The target was a DUF768 domain-containing protein from Alphaproteobacteria, possibly just one domain of it.

Target sequence: MPDSVVEDEEYDFPLPNNDEQRRIALQIFLDAWDDALAEGVDPDVLASTAIFAALSDMVETYGEETVAEMADGLKDRVRKGEFTLNQTRH

Starting binder sequence: SREIREAIKRFEKAQAGAYRIVQLISDFGPSPSSVELALKILREMIEIAREARELDIKLFRAMKKTTLKLLEMAYKASGDERFLRLLLAFEAE

Computed backbone of the complex, before any changes:
């Protein structure tokens, strides 16, 4: 009996569910952030450490030029208020 | 077979890399380096699929489906027409 008949539906290359991964990541980061604050970590130290860790991982994956290009765009996004949770603009 | 298993491993590695860079483009916007990296990996996926066609047409069809989806995502994330051109050309194969 040929194995190809049994295997016709076995090839699949699914992509991750991005919305679910973002939900999981946010929950983990919020819990870890709260734990660090409870341990007495200075919030500014926590924030800078998180930025360093994220940038270091991205540089390892994509190289300095790609990450520098991405970071270059962050200045305007901050100024436009994308990260301002209670946005009131005049 | 061994050739099929090797093609699957190569494709899965490329697929993971393509997914990651497309998500970076989606989250932070396109840049010259990120678009060129995405193009490079998506072209590699097309070549792996073409090679897989010679081994098993069903493997080719599965690889093609995922590659076309990533090309669509890359086009939507970047607006770069090269992704659309690759999508339309590969869709016809």
């Amino acid at each position: 009996m040929p194995d190809s008949v049994v295997e016709d539906e076995e090839y699949d290359f699914p992509l991750p569910n991005n919305d679910e991964q973002r939900r999981i990541a946010l929950q983990i980061f919020l819990d870890a952030w709260d734990d660090a604050l409870a341990e007495g970590v200075d919030p500014d130290v926590l924030a800078s450490t998180a930025i360093f860790a994220a940038l270091s991982d991205m540089v390892e994956t994509y190289g300095e030029e790609t990450v520098a290009e991405m970071a270059d765009g962050l200045k305007d996004r901050v100024r436009k208020g994308e990260f301002t949770l209670n946005q009131t603009r005049h | 077979s061994r050739e099929i298993r090797e093609a699957i491993k190569r494709f899965e590695k490329a697929q993971a890399g393509a997914y990651r860079i497309v998500q970076l483009i989606s989250d932070f916007g396109p840049s010259p380096s990120s678009v060129e990296l995405a193009l490079k990996i998506l072209r590699e996926m097309i070549e792996i699929a073409r090679e897989a066609r010679e081994l098993d047409i069903k493997l080719f069809r599965a690889m093609k489906k995922t590659t076309l989806k990533l090309l669509e995502m890359a086009y939507k994330a970047s607006g770069d027409e090269r992704f659309l051109r690759l999508l339309l050309a590969f869709e016809a194969e």

All structures and binding outcomes here are computed predictions, with no affinity measurements behind them.

## Trial 1: Ile4 and Asp56

Methionine in place of the binder's Ile4, together with leucine in place of Asp56, was predicted to be strongly deleterious relative to the starting design, the first baseline. Both original residues touched target Tyr11, and Asp56 also hydrogen-bonded to it, which a leucine side chain cannot do. That loss may have mattered, but the mutant could not be placed reliably on the target, and neither mutation was tested alone.

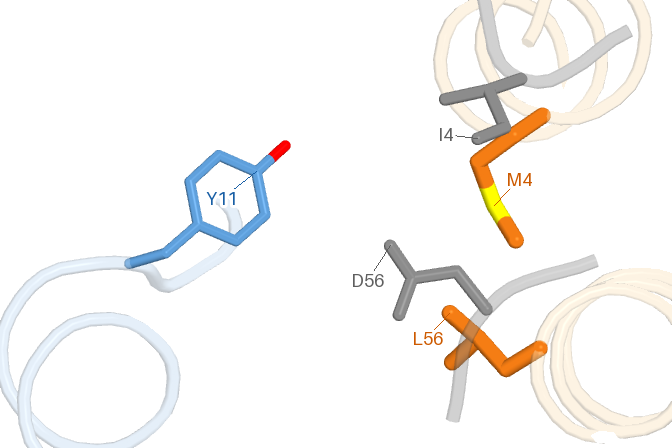
Methionine in place of Ile4 and leucine in place of Asp56 near target Tyr11, with old side chains gray, new ones orange and the target blue. Throughout, dashed lines are the polar contacts of just the one model drawn; a bond that most other predictions lack is treated as absent in the text.

## Trial 2: Ala62

Phenylalanine in place of binder Ala62 was predicted to be neutral. The ring met the same target residues as the methyl group, Tyr11 and Phe13, while binder Ile4 lost its contact with Tyr11. Like every neutral or deleterious mutation, this one was not carried forward.

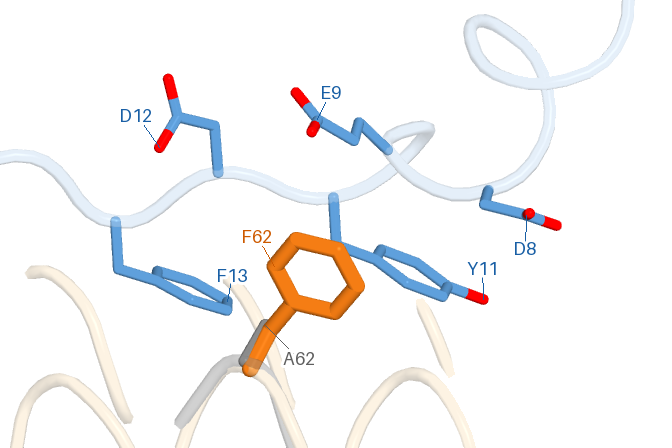
Phenylalanine in place of Ala62, near target Tyr11, Asp12 and Phe13.

## Trial 3: Ala62

Glycine in place of Ala62 left predicted binding about the same. Without a side chain, the position only grazed target Tyr11 and Phe13, and binder Asp56 no longer rested against Tyr11. The methyl group apparently contributed little.

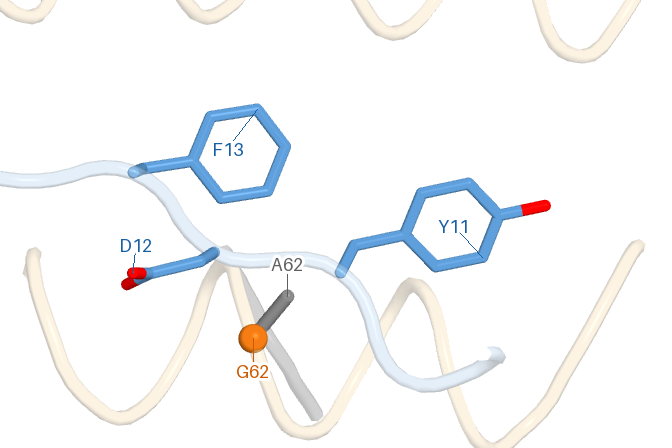
Glycine in place of Ala62, beside target Tyr11, Asp12 and Phe13.

## Trial 4: Lys58

The prediction for glutamate in place of binder Lys58 was neutral. Both side chains lay against target Tyr11, suggesting that this contact relied more on their methylene groups than on their charge.

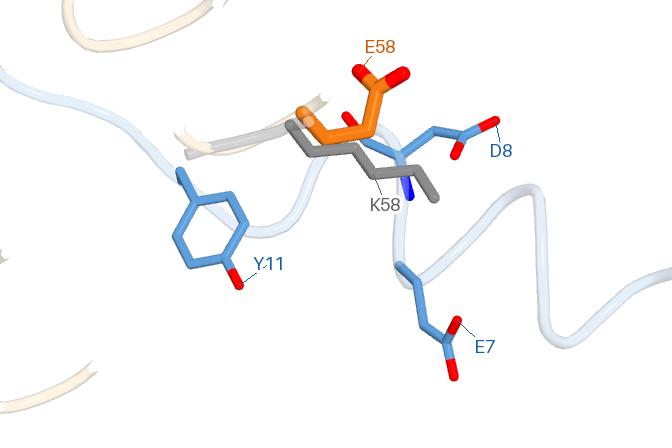
Glutamate in place of Lys58, with target Glu7, Asp8 and Tyr11.

## Trial 5: Arg20 and Leu59

Leucine in place of Arg20, combined with phenylalanine in place of Leu59, was predicted to diminish binding sharply. Binder Arg20 had touched and hydrogen-bonded to target Thr61, with its backbone bonded to target Tyr62, while binder Leu59 sat against target Tyr11 and Phe13. No dependable bound arrangement emerged for the mutant. Losing a polar contact or crowding the aromatic rings could each have been responsible.

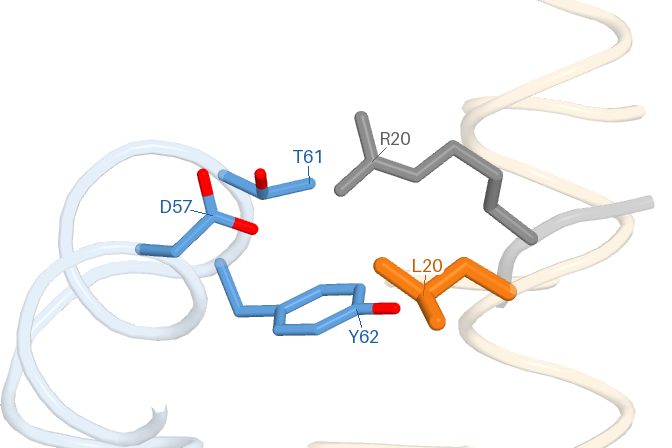
Leucine in place of Arg20, near target Asp57, Thr61 and Tyr62.

## Trial 6: Ala62 and Leu88

Asparagine in place of Ala62 and isoleucine in place of Leu88 were predicted to be neutral together. The asparagine kept the contacts with target Tyr11 and Phe13 and added a hydrogen bond to the Tyr11 backbone. Position 88, in the binder's fourth helix, made no lasting target contact before or after.

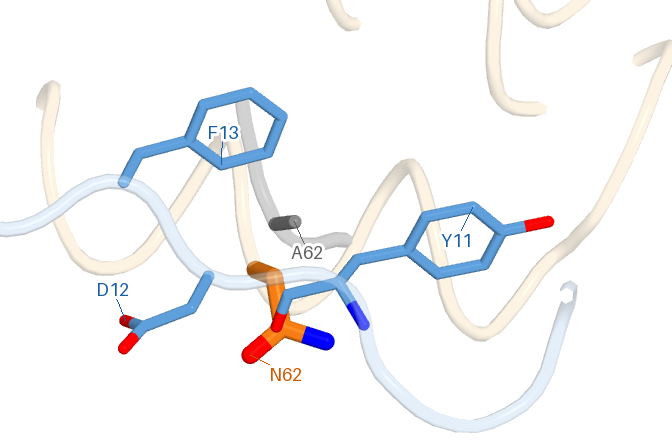
Asparagine in place of Ala62, with target Tyr11, Asp12 and Phe13.

## Trial 7: Ala62

Serine in place of Ala62 was predicted to neither boost nor diminish binding. Like asparagine, it touched target Tyr11 and Phe13 and bonded to the Tyr11 backbone. Such a bond may only repay the cost of stripping water from the polar groups involved.

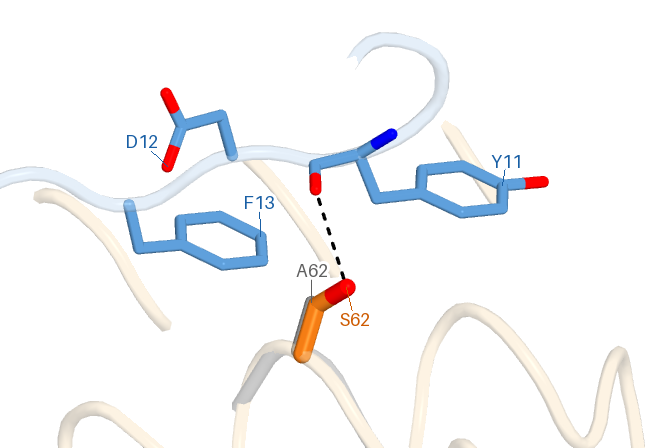
Serine in place of Ala62, near target Tyr11, Asp12 and Phe13.

## Trial 8: Pro32 and Leu59

Isoleucine in place of Pro32, with histidine in place of Leu59, was predicted to be deleterious. Binder position 32 only brushed target Glu69 either way. The histidine kept target Tyr11 and bonded to the backbone of target Glu10, but gave up Phe13. Binder Ile4 and Ile8 also lost touch with Tyr11, and Asp56 lost its hydrogen bond to it. A polar ring plausibly unsettled this hydrophobic cluster, although an effect of replacing the proline could not be excluded.

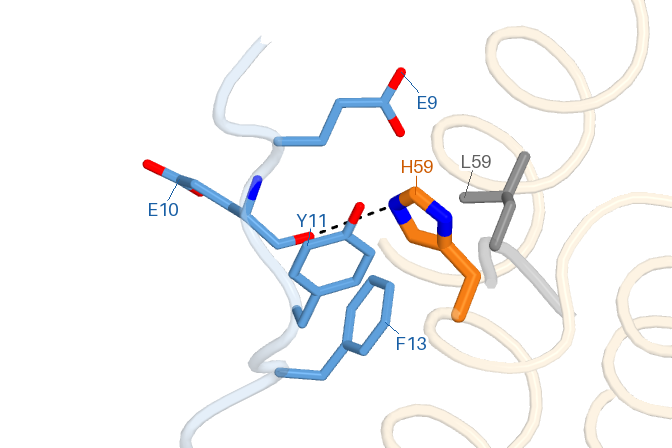
Histidine in place of Leu59, with target Glu10, Tyr11 and Phe13.

## Trial 9: Gln15

Leucine in place of binder Gln15 came out neutral in the prediction. The glutamine had hydrogen-bonded to the backbone of target Phe13 and Pro14 and leaned on target Phe13 and Leu15, whereas the leucine hardly reached them. The contacts did not explain why this cost so little.

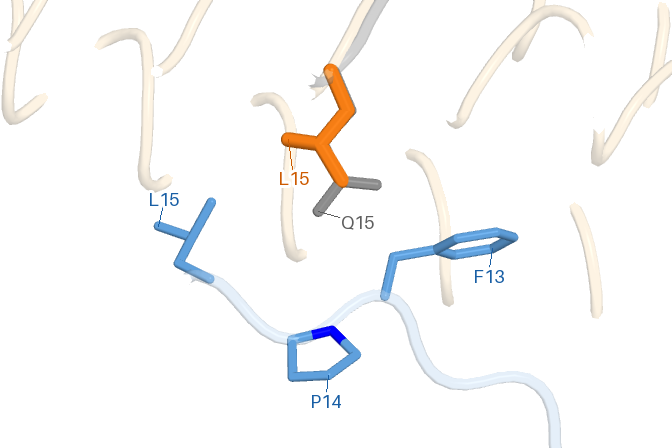
Leucine in place of Gln15, beside target Phe13, Pro14 and Leu15.

## Trial 10: Ile4 and Glu12

Leucine in place of Ile4 plus tryptophan in place of Glu12, both in the binder's first helix, was predicted to be neutral. The leucine preserved the contact with target Tyr11. The tryptophan covered target Pro14 as well as the Phe13 that glutamate had touched, with no evident return on the added surface.

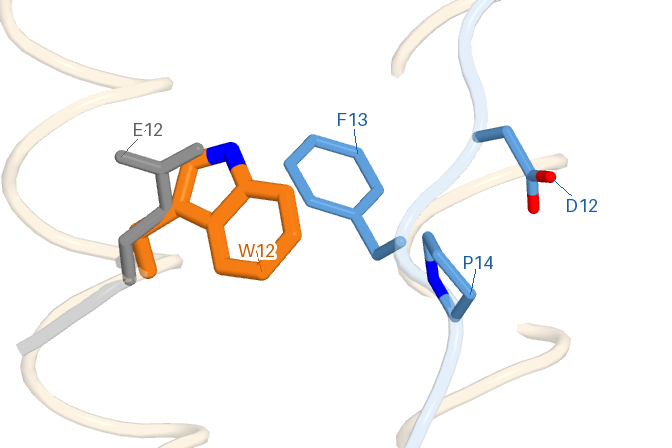
Tryptophan in place of Glu12, near target Asp12, Phe13 and Pro14.

## Trial 11: Gln23

Methionine in place of Gln23, in the binder's first helix, was predicted to boost binding, and this design became the baseline. A hydrogen bond to target Asn18 gave way to a packing contact with the same residue. Methionine is easier to remove from water than glutamine and suits helices, which may have helped, but the contacts offered no firm explanation.

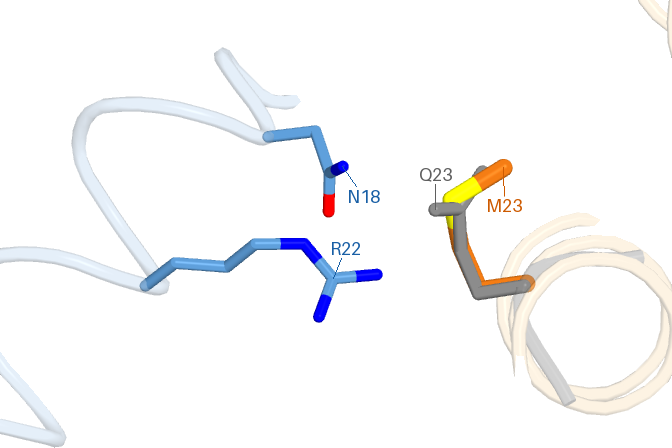
Methionine in place of Gln23, with target Asn18 and Arg22.

## Trial 12: Lys69

On the Met23 baseline, glutamine in place of binder Lys69 was predicted to be neutral. Lysine's long chain had rested on target Leu15, which the shorter glutamine only skimmed. A contact between binder Leu37 and target Tyr62 also disappeared without apparent cost.

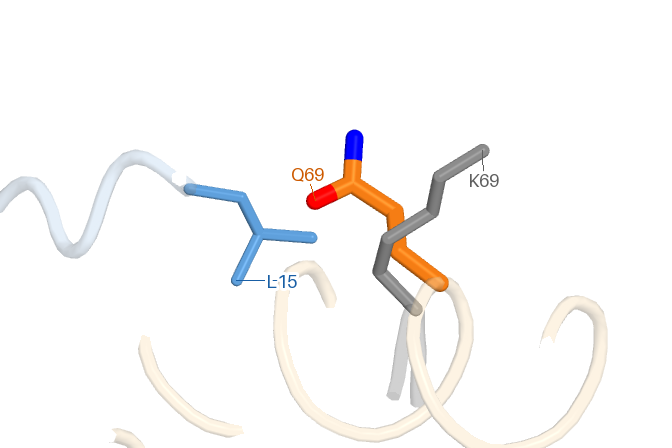
Glutamine in place of Lys69, beside target Leu15.

## Trial 13: Ile4 and Ser33

Lysine in place of Ile4 and histidine in place of Ser33 had a neutral predicted effect. The lysine exchanged a nonpolar contact with target Tyr11 for a hydrogen bond. The histidine, in the binder's second helix, kept serine's contact with target Thr66 and its hydrogen bonds to target Glu69, while also pressing against Glu65 and Glu69.

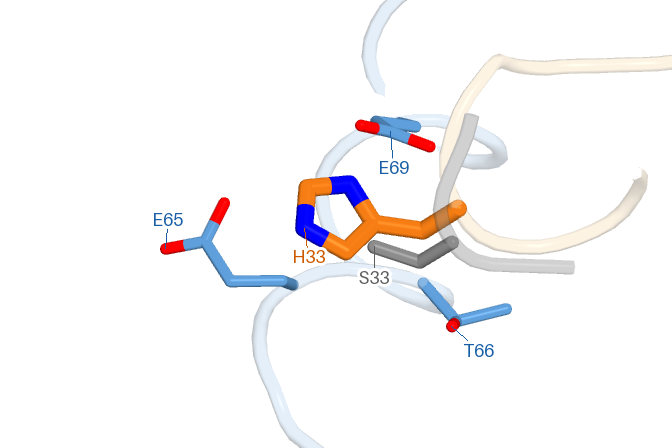
Histidine in place of Ser33, near target Glu65, Thr66 and Glu69.

## Trial 14: Ile4 and Arg20

Tyrosine in place of Ile4, alongside glutamate in place of Arg20, was predicted to be severely deleterious. The tyrosine still touched target Tyr11. The glutamate lost arginine's hydrogen bond and packing with target Thr61, making only a backbone bond to target Tyr62, and binder Leu37 lost contact with Tyr62.

Position 20 was the likelier cause, since the mutation put a negative charge near target Asp57 and both trials that removed Arg20 fared very poorly. Neither trial isolated it, however.

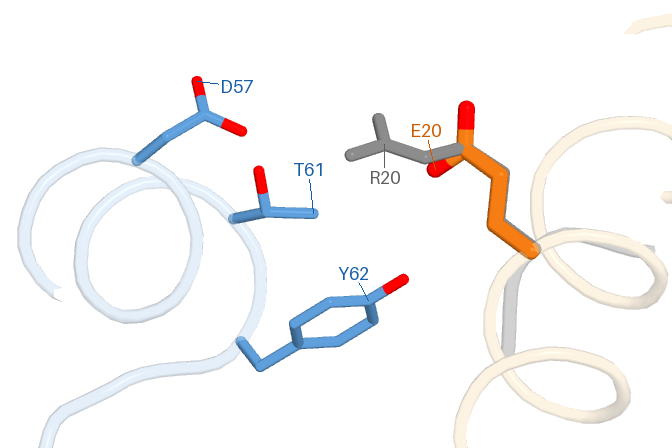
Glutamate in place of Arg20, with target Asp57, Thr61 and Tyr62.

## Trial 15: Ser33 and Lys58

Pairing histidine in place of Ser33 with glutamate in place of Lys58 was predicted to be neutral. The histidine again added packing with target Glu65 and Glu69, the glutamate stayed on target Tyr11, and binder Leu37 lost target Tyr62. This agreed with the earlier trials containing either mutation.

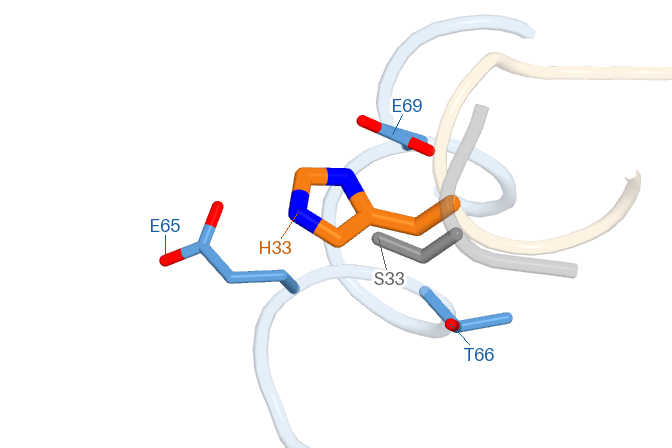
Histidine in place of Ser33, beside target Glu65, Thr66 and Glu69.

## Trial 16: Leu37 and Lys40

Glutamine in place of Leu37 and arginine in place of Lys40, in the binder's second helix, were predicted to be beneficial, and both joined Met23 in the baseline. Where leucine had simply touched target Tyr62, glutamine hydrogen-bonded to that residue's backbone and to target Thr66. Binder Ser33 traded a hydrogen bond to target Glu69 for one to target Thr66 and reached Glu65, while binder Arg20 settled against target Tyr62.

Position 40 had no stable target contact in either form. The new polar network around Gln37 was therefore the more plausible source of the gain, though the mutations were never separated.

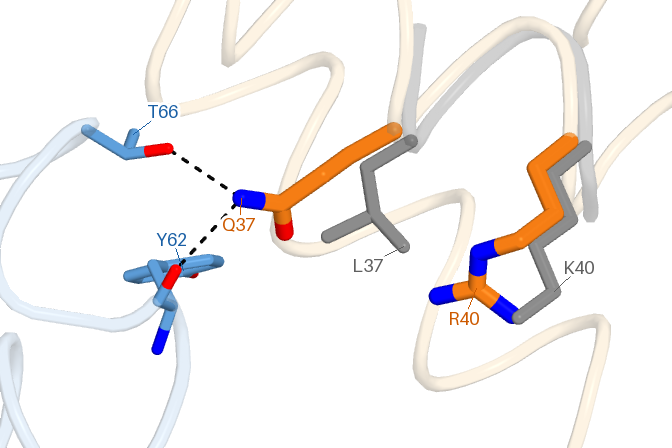
Glutamine in place of Leu37 and arginine in place of Lys40, with target Tyr62 and Thr66.

## Trial 17: Leu24

Phenylalanine in place of binder Leu24 was predicted to boost binding and was added to the baseline. Leucine had reached only target Tyr62, whereas the ring extended from the first helix to target Met58, Tyr62, Thr66 and Met70. Aromatic rings pair well with methionine and tyrosine, so fuller coverage of this largely nonpolar patch probably outweighed the loss of binder Arg20's packing against Tyr62.

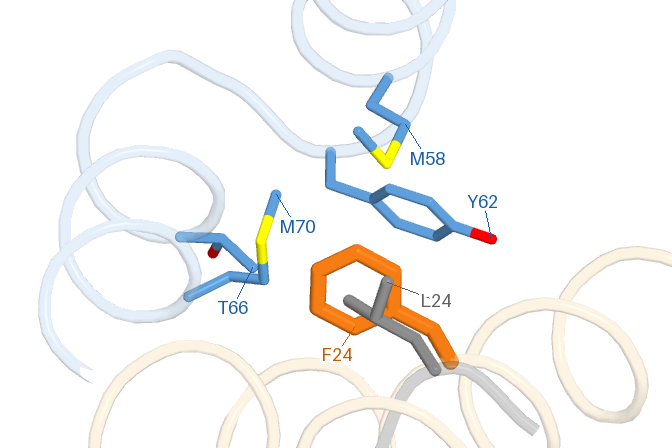
Phenylalanine in place of Leu24, among target Met58, Tyr62, Thr66 and Met70.

## Trial 18: Phe11

With glutamine in place of binder Phe11, the predicted effect was neutral. Glutamine still lay against target Phe13, so a ring seemed unnecessary here. Nearby, target Leu15 gained contact with binder Tyr19 and lost it with binder Gln15.

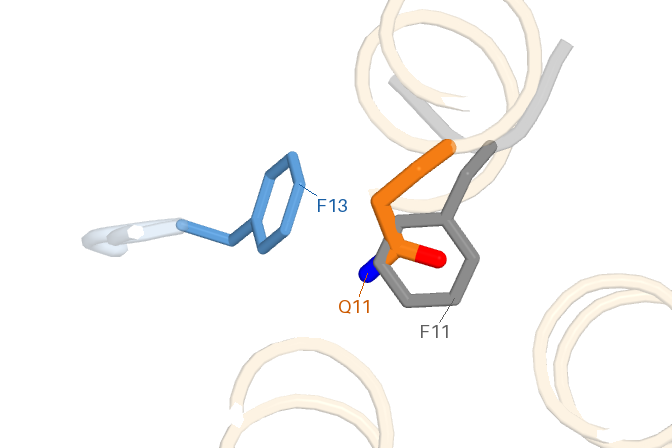
Glutamine in place of Phe11, beside target Phe13.

## Trial 19: Phe24

Methionine in place of binder Phe24 was predicted to diminish binding, so phenylalanine stayed. Methionine retained target Tyr62 and Met70 but missed Met58 and Thr66, and binder Tyr19 lost a hydrogen bond to target Asn18. With both leucine and methionine falling short, the breadth of the ring appeared to matter beyond hydrophobicity alone.

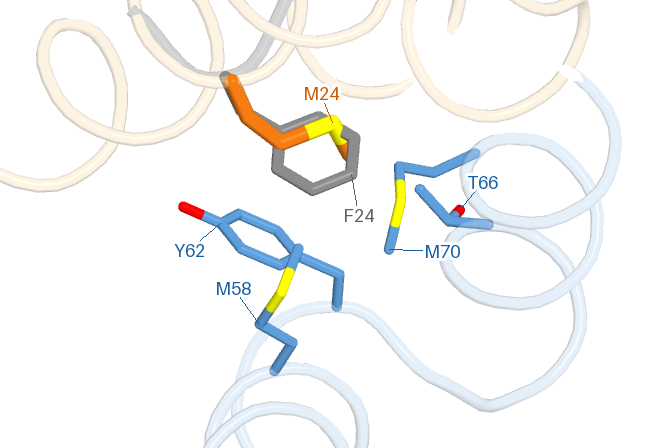
Methionine in place of Phe24, among target Met58, Tyr62, Thr66 and Met70.

## The final design and what the predictions favored

The best design came from trial 17 and carried methionine in place of Gln23, phenylalanine in place of Leu24, glutamine in place of Leu37 and arginine in place of Lys40. Together, these were predicted to boost binding greatly over the start.

Final binder sequence: SREIREAIKRFEKAQAGAYRIVMFISDFGPSPSSVEQALRILREMIEIAREARELDIKLFRAMKKTTLKLLEMAYKASGDERFLRLLLAFEAE

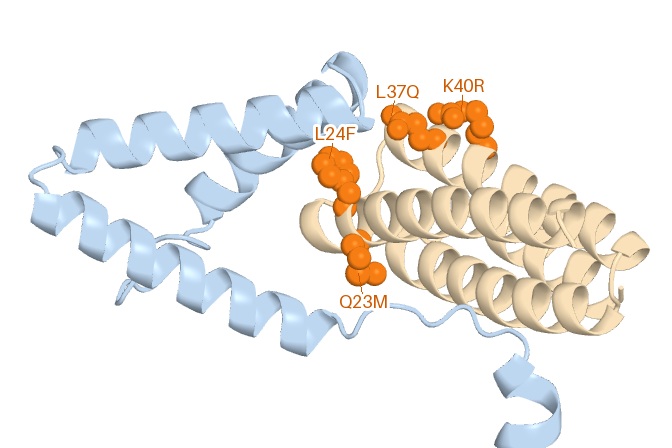
The final complex, with the target pale blue, the binder pale orange and the mutated side chains as orange spheres.

The modelled interface had two parts. The target's loop presented Tyr11, Phe13 and Leu15 to largely nonpolar binder residues, including Ile8, Leu59, Met63 and Leu70, with hydrogen bonds from binder Gln15, Asp56 and Thr66. Nothing tried there improved predicted binding, although binder positions 11, 15, 58, 62 and 69 tolerated substitution. The predictions favored keeping Asp56 and an aliphatic Leu59, on the evidence of paired mutations only.

The gains came opposite the target's helices. There the predictions favored an aromatic ring at binder position 24 to span target Met58, Tyr62, Thr66 and Met70, with binder Ile21 and Phe28 alongside and Asp27 forming a salt bridge to target Arg22. They preferred methionine at 23, although it held no steady target contact in the final model, and a hydrogen-bonding glutamine at 37, tested only with Arg40. They also favored retaining binder Arg20, which ended up hydrogen-bonded to target Thr61 and salt-bridged to target Asp57.

The choices to avoid in the binder, by these predictions, were a smaller aliphatic or flexible side chain at 24 and, less certainly, leucine or glutamate at 20, leucine at 56, and histidine or phenylalanine at 59.